User: The target is a DUF167 domain-containing protein from the Parcubacteria group.

Target sequence: MKEYRIKVLAEQKRESVERARDGRLLVSVNAKRVEGRANERARGLVAEFLSVPVCDVSIVRGHNLPTKTIRVRTA

Starting nanobody sequence: QVQLVESGGGLVQAGDSLRLSCAASGRTSGIGVAGWFRQAPGKERERVASINLILDITDYADSVKGRFTISRDNAKRTLYLQMNTLKPEDTAVYYCAAKDWRRRIYWGQGTQVTVSS

Co-folded model of the target and the binder:
Amino acid sequence: MKEYRIKVLAEQKRESVERARDGRLLVSVNAKRVEGRANERARGLVAEFLSVPVCDVSIVRGHNLPTKTIRVRTA
Amino acid sequence: QVQLVESGGGLVQAGDSLRLSCAASGRTSGIGVAGWFRQAPGKERERVASINLILDITDYADSVKGRFTISRDNAKRTLYLQMNTLKPEDTAVYYCAAKDWRRRIYWGQGTQVTVSS
Repeated sequence: MKEYRIKVLAEQKRESVERARDGRLLVSVNAKRVEGRANERARGLVAEFLSVPVCDVSIVRGHNLPTKTIRVRTA
Repeated sequence: QVQLVESGGGLVQAGDSLRLSCAASGRTSGIGVAGWFRQAPGKERERVASINLILDITDYADSVKGRFTISRDNAKRTLYLQMNTLKPEDTAVYYCAAKDWRRRIYWGQGTQVTVSS
């Protein structure tokens, strides 16, 4: 398993995932910043970006912070 | 948005080696997977090799395992395919490909590789 830092920007008009210069994944989601909606959408976009099933991407730290740590299960 | 340009193709003899390069320009920060495909005359385009640019996981078609190696240079935004022990059946147009987070695929123009007996 590997861990990555991501920054989630909620309530964005356009969604995107890109590699930032500082090594974090910058994740822009349209979802609102309530009830874990932004976190759930961010997991989905990161899973697409990494080409892994969403069930293999989990947020392990920073659930209530913009910068989070994700854990990725690899084969 | 993302432009890919292949180079390094040519005419070689069976048993020779050749190294292909793919230079990327534009917004490459959204690219998570890149690879090489090839298409021989009268055949469908087939995957040759791929690399997950975040996880560093590589995958190869059975027909090239042990002979071809995919690699990259992040600083130069360049993808490589080292092709060793070339065979006439490797003759094809080789394409660089990149996939973004929306699963959109960008293609290069292709470079011809011809392997004579």

All structures and outcomes here are predictions, with no measurements behind them.

For the first trial, I'd welcome your opinion on whether G30P pushes the binder's affinity up or down.

Reply: Down, and far down, in the prediction. The binder's G30, in CDR1, only grazes target V17, E18 and F49, yet with proline there the nanobody cannot be placed reliably. Proline restricts the backbone and removes its amide hydrogen, which may disturb the loop's shape. The starting design remains the reference.

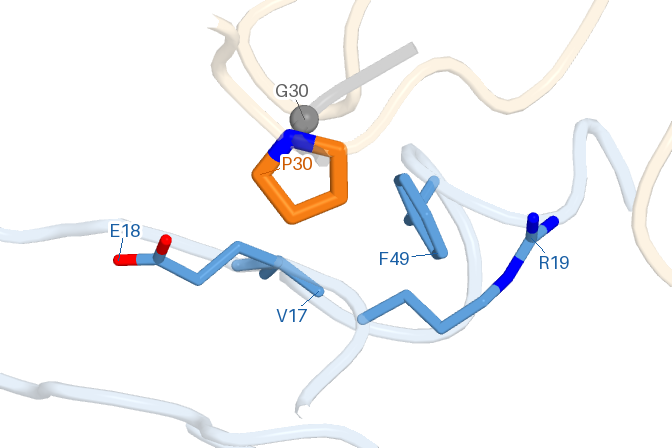
G30P is overlaid on the reference pose, with the old residue gray, the new one orange and target V17, E18, R19 and F49 blue. Only one of the repeated predictions is pictured each time, with dashes for its possible hydrogen bonds; the discussion ignores those that don't recur across predictions.

User: How does the S29R variant compare with the reference in affinity?

Reply: It is predicted to fall far short. S29, in the binder's CDR1, hydrogen-bonds to target E18 and pairs backbone to backbone with target R19. Arginine might seem a natural partner for a glutamate, but no dependable complex emerges, perhaps because this close approach suits a small side chain.

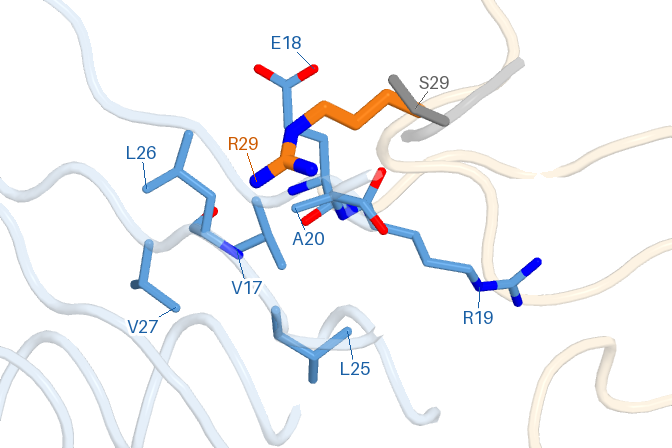
S29R is overlaid on the reference pose near target V17, E18, R19 and L25.

User: Is my colleague right that S29E with K99R binds more poorly than the reference?

Reply: Yes, the prediction agrees. Binder E29 keeps the backbone bond to target R19 but merely rests against target E18, replacing a hydrogen bond with neighboring negative charges. In CDR3, R99 bonds to target S51 just as lysine does, and binder R103 gains contact with target E48. S29E looks the likelier cause, though the pair does not isolate it.

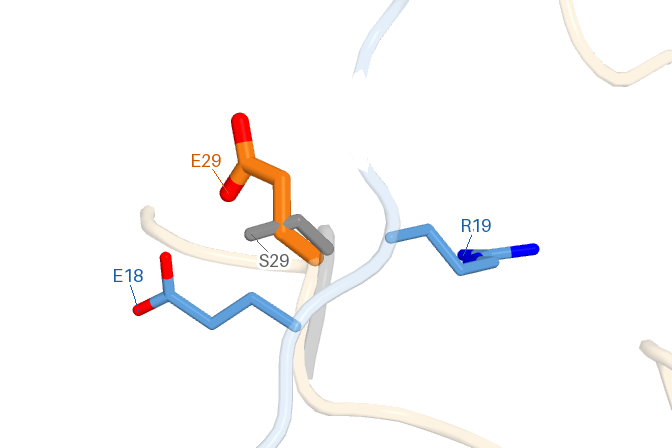
S29E is shown with target E18 and R19.

User: Does N52R leave binding intact?

Reply: Yes, and predicted binding improves greatly. The binder's N52, in CDR2, hydrogen-bonds to the backbone of target L50. Arginine instead bonds to the backbone of target S51 and lies against that loop residue, so its longer reach plausibly gives a better fit. Elsewhere, binder K99 loses its bond to target S51, while binder R103 settles against target E48. This variant becomes the reference.

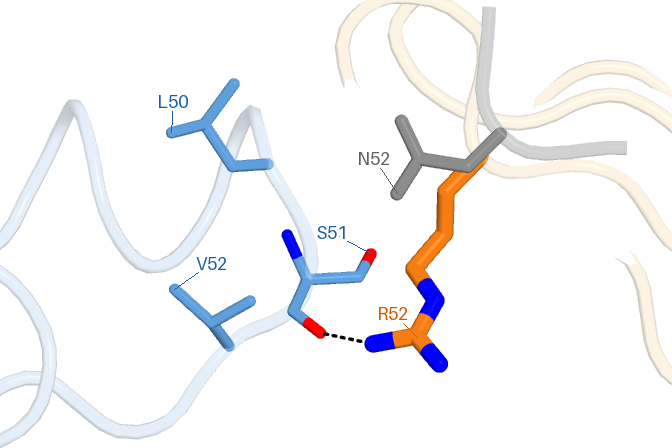
N52R is shown with target L50, S51 and V52.

User: State whether L55K is favorable or unfavorable for binding.

Reply: Strongly unfavorable, as modelled. L55, in the binder's CDR2, nestles against target Y4, L50 and T74, whereas the lysine variant has no trustworthy placement. A charged tip is probably costly on this largely nonpolar patch.

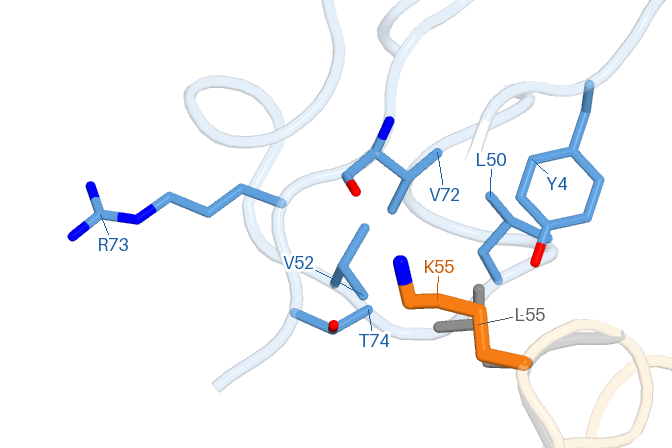
L55K is overlaid on the reference pose near target Y4, L50, V72 and T74.

User: Is the variant with R27F and S29L worth synthesizing if my goal is tighter binding?

Reply: No, it is expected to bind far worse. In the reference, both CDR1 residues engage target E18, R27 through a salt bridge and S29 through a hydrogen bond. The variant finds no convincing binding position. Neither new side chain can supply those polar interactions, a likely explanation, although their separate effects are unknown.

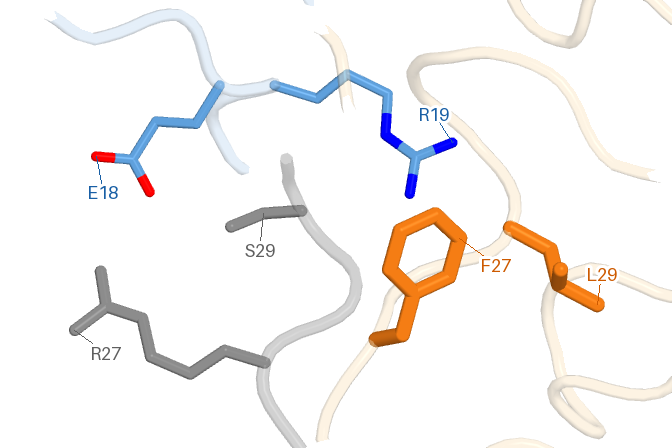
R27F and S29L are overlaid on the reference pose beside target E18 and R19.

User: Do G32L and L55V together push affinity up or down?

Reply: Sharply down, by prediction. Binder G32, in CDR1, lies at the edge of target F49, and binder L55 meets target Y4, L50 and T74. With both mutations, the arrangement of the complex becomes uncertain. Added bulk at 32 or shorter reach at 55 could be responsible.

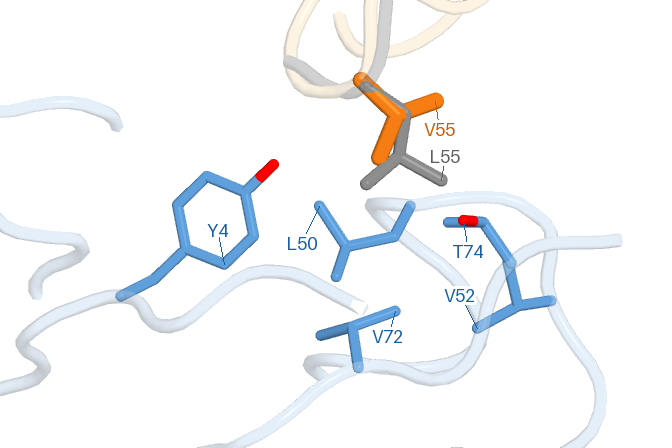
L55V is overlaid on the reference pose near target Y4, L50 and T74.

User: I would like to know how I31A compares with the reference in affinity.

Reply: Its computed affinity falls far below. I31, in the binder's CDR1, only brushes target F49, yet the alanine variant cannot be positioned with confidence. That faint contact does not explain the loss; isoleucine may help support the loop itself.

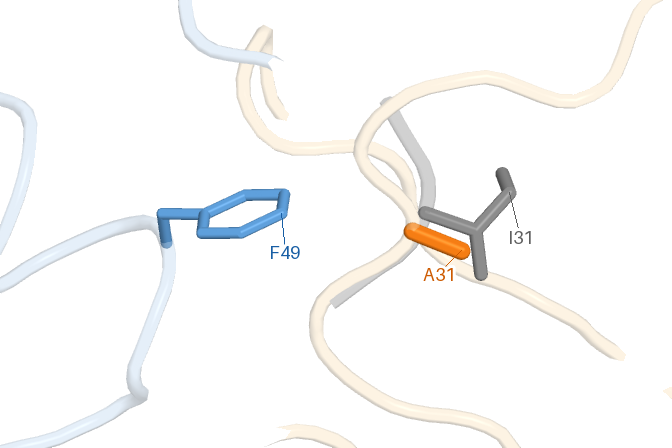
I31A is overlaid on the reference pose beside target F49.

User: My colleague thinks I31D binds more poorly than the reference. Is that true?

Reply: Yes, much more poorly in the prediction. Aspartate would put a negative charge where the binder's isoleucine skims the ring of target F49, and no reliable complex results. Like alanine, it removes nonpolar bulk that the loop may need.

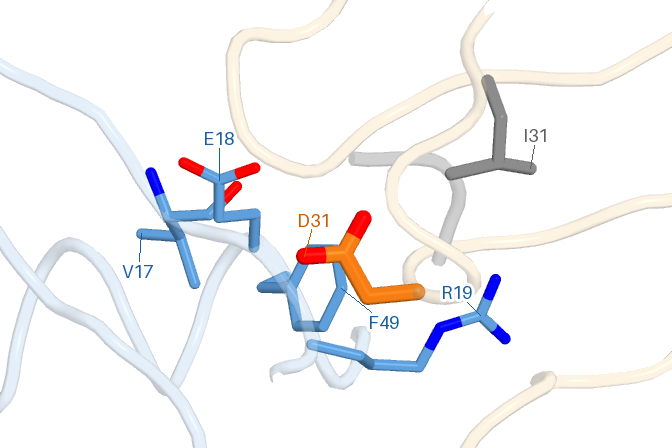
I31D is overlaid on the reference pose near target V17, E18, R19 and F49.

User: Does I31F with L55V leave binding intact?

Reply: No, it impairs predicted binding. Binder F31 stays in marginal contact with target F49, and binder V55 still meets target Y4, L50 and T74. The unchanged partners reveal neither the cause nor which mutation matters, but keeping both positions hydrophobic is evidently not enough.

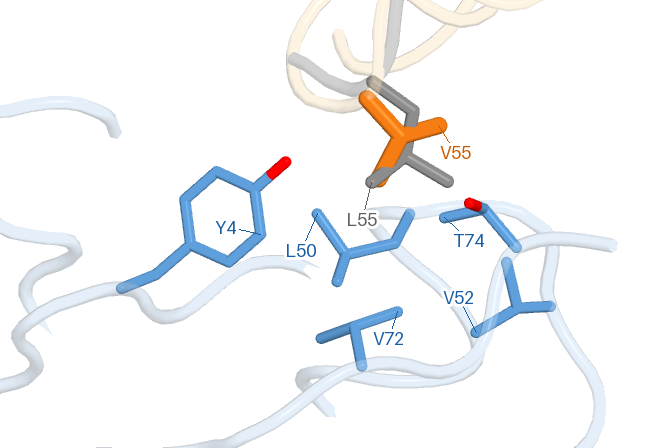
L55V is shown with target Y4, L50, V52, V72 and T74.

User: State whether G30T is favorable or unfavorable for binding.

Reply: Favorable, according to the prediction. Binder T30 makes only glancing contact with target V17, E18 and F49, as glycine does, so the contacts leave the gain unexplained. Threonine may steady CDR1 while allowing a backbone shape that proline cannot. G30T joins N52R in the reference.

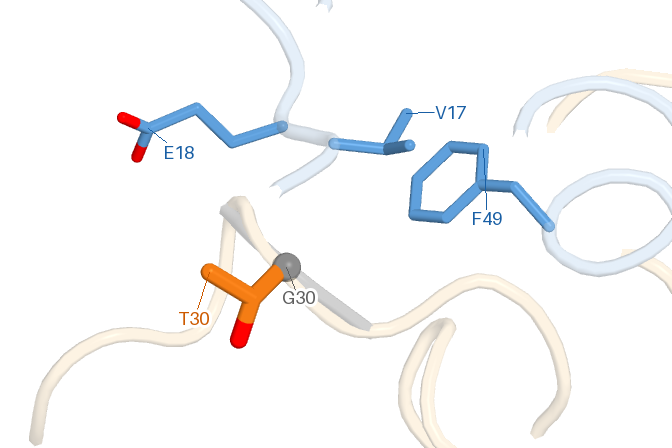
G30T is shown with target V17, E18 and F49.

User: Is I31Y with I54F worth synthesizing for tighter binding?

Reply: No, its predicted binding is far worse. In the binder's CDR2, F54 keeps isoleucine's contacts with target Y4, R19, L25, F49 and L50. Binder Y31 still grazes target F49 but no longer target R19. Although binder T30 gains contact with target E18 and F49, binder S29 loses its hydrogen bonds to target E18 and R19. That suggests a displaced CDR1, without establishing which mutation causes it.

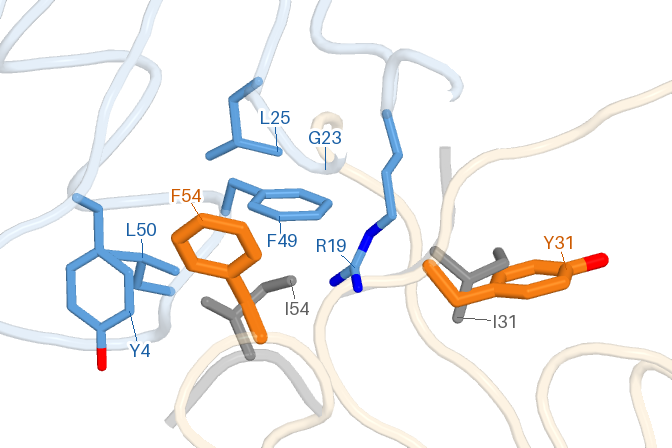
I54F and I31Y are shown with target Y4, R19, L25, F49 and L50.

User: In your opinion, does I31Y alone move affinity up or down?

Reply: Down, by a large predicted margin. The binder's I31 lightly touches target R19 and F49, while the tyrosine variant has no well-defined placement. The larger ring may not fit the loop. I31Y alone could therefore account for the previous trial's loss.

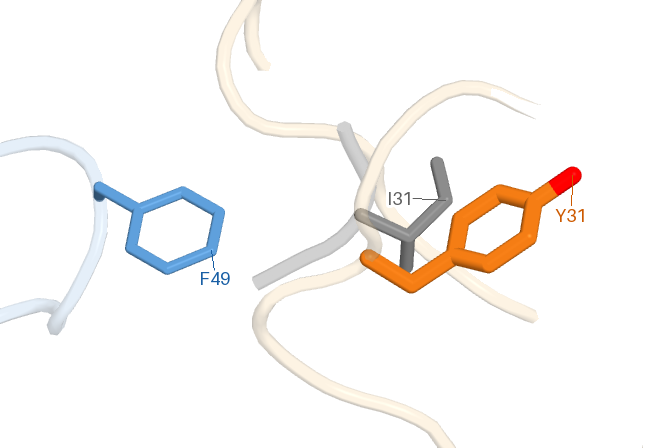
I31Y is shown with target F49.

User: How does the affinity of S29W compare with that of the reference?

Reply: It falls short in the model. Binder W29 retains the backbone pairing with target R19 and leans on target E18, but loses serine's hydrogen bond to E18 and its snug fit against R19. A large aromatic surface apparently does not make up for the small hydroxyl.

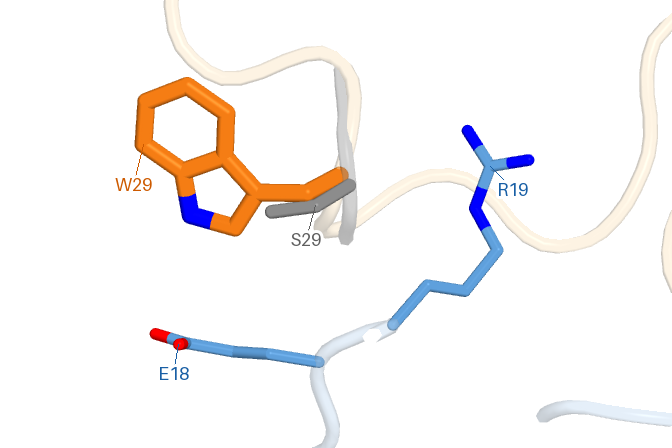
S29W is shown with target E18 and R19.

User: Is it true, as my colleague thinks, that L55Y binds more poorly than the reference?

Reply: Yes, and the predicted loss is large. Binder Y55 keeps target Y4 but trades target L50 and T74 for K2 and V72. Binder R52 gains a bond to the target L50 backbone but no longer lies against target S51. Binder T30 gains contact with target E18, and the binder's framework R72 approaches the similarly charged target R19. Tyrosine may be too large for leucine's place, shifting the interface.

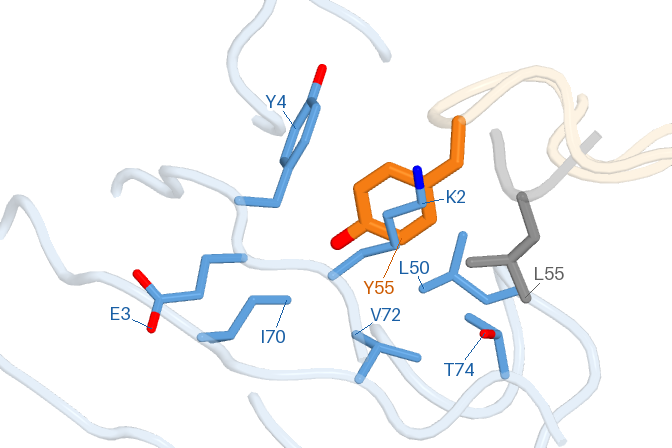
L55Y is shown with target K2, Y4, L50, V72 and T74.

User: Does I54F with R103M leave binding intact?

Reply: Yes, and it improves predicted binding. Binder F54 keeps target Y4, R19, L25 and L50, exchanging target F49 for R24. In CDR3, M103 still rests against target E48 but gives up arginine's salt bridge. Binder T30 and L53 gain contact with target E18 and R19 respectively. Better packing may outweigh both the lost bridge and the approach of binder R72 to target R19, though neither mutation can be credited alone. Both enter the reference.

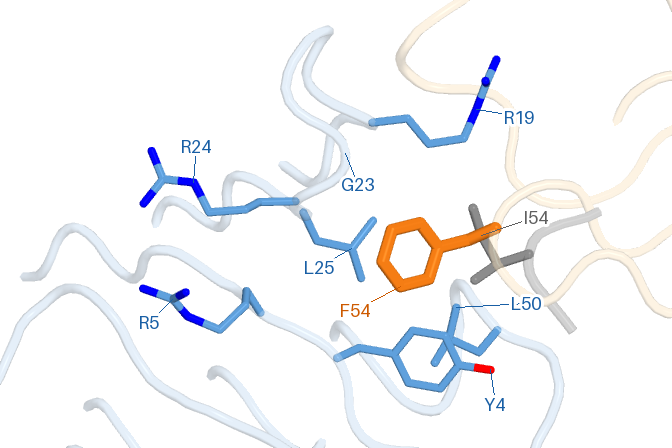
I54F is shown with target Y4, R19, R24, L25 and L50.

User: Which design is best overall?

Reply: The one carrying G30T, N52R, I54F and R103M. It is predicted to bind far better than the start, with a confidently modelled interface.

Final sequence: QVQLVESGGGLVQAGDSLRLSCAASGRTSTIGVAGWFRQAPGKERERVASIRLFLDITDYADSVKGRFTISRDNAKRTLYLQMNTLKPEDTAVYYCAAKDWRMRIYWGQGTQVTVSS

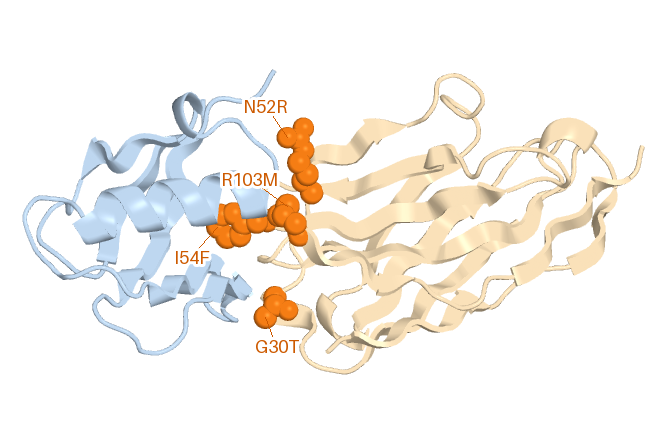
The whole final complex shows the target in pale blue and the binder in pale orange, with side chains that differ from the start as orange spheres.

User: What does this target want from a binder?

Reply: The predictions favor a polar grip on the target's E18 and R19 strand. Binder R27 supplies a salt bridge and S29 a small hydrogen-bonding side chain for E18, while the CDR1 backbone bonds to R19. In that loop, threonine is preferred at 30 and isoleucine at 31, possibly for shape.

In the binder's CDR2, they favor arginine at 52 reaching the target S51 backbone, and hydrophobic residues over target Y4 and L50: leucine at 55 and phenylalanine at 54, the latter supported only alongside M103. Binder I57 meets target T74, and binder W101 covers target E15, S16, V17, L45 and F49, though no trial tests either position.

On the binder, the predictions argue against proline at 30, bulky or charged replacements at 29, small, charged or aromatic ones at 31, and lysine or tyrosine at 55. R27F, G32L, I31F, L55V and K99R appear only in unfavorable pairs, so their individual effects remain uncertain.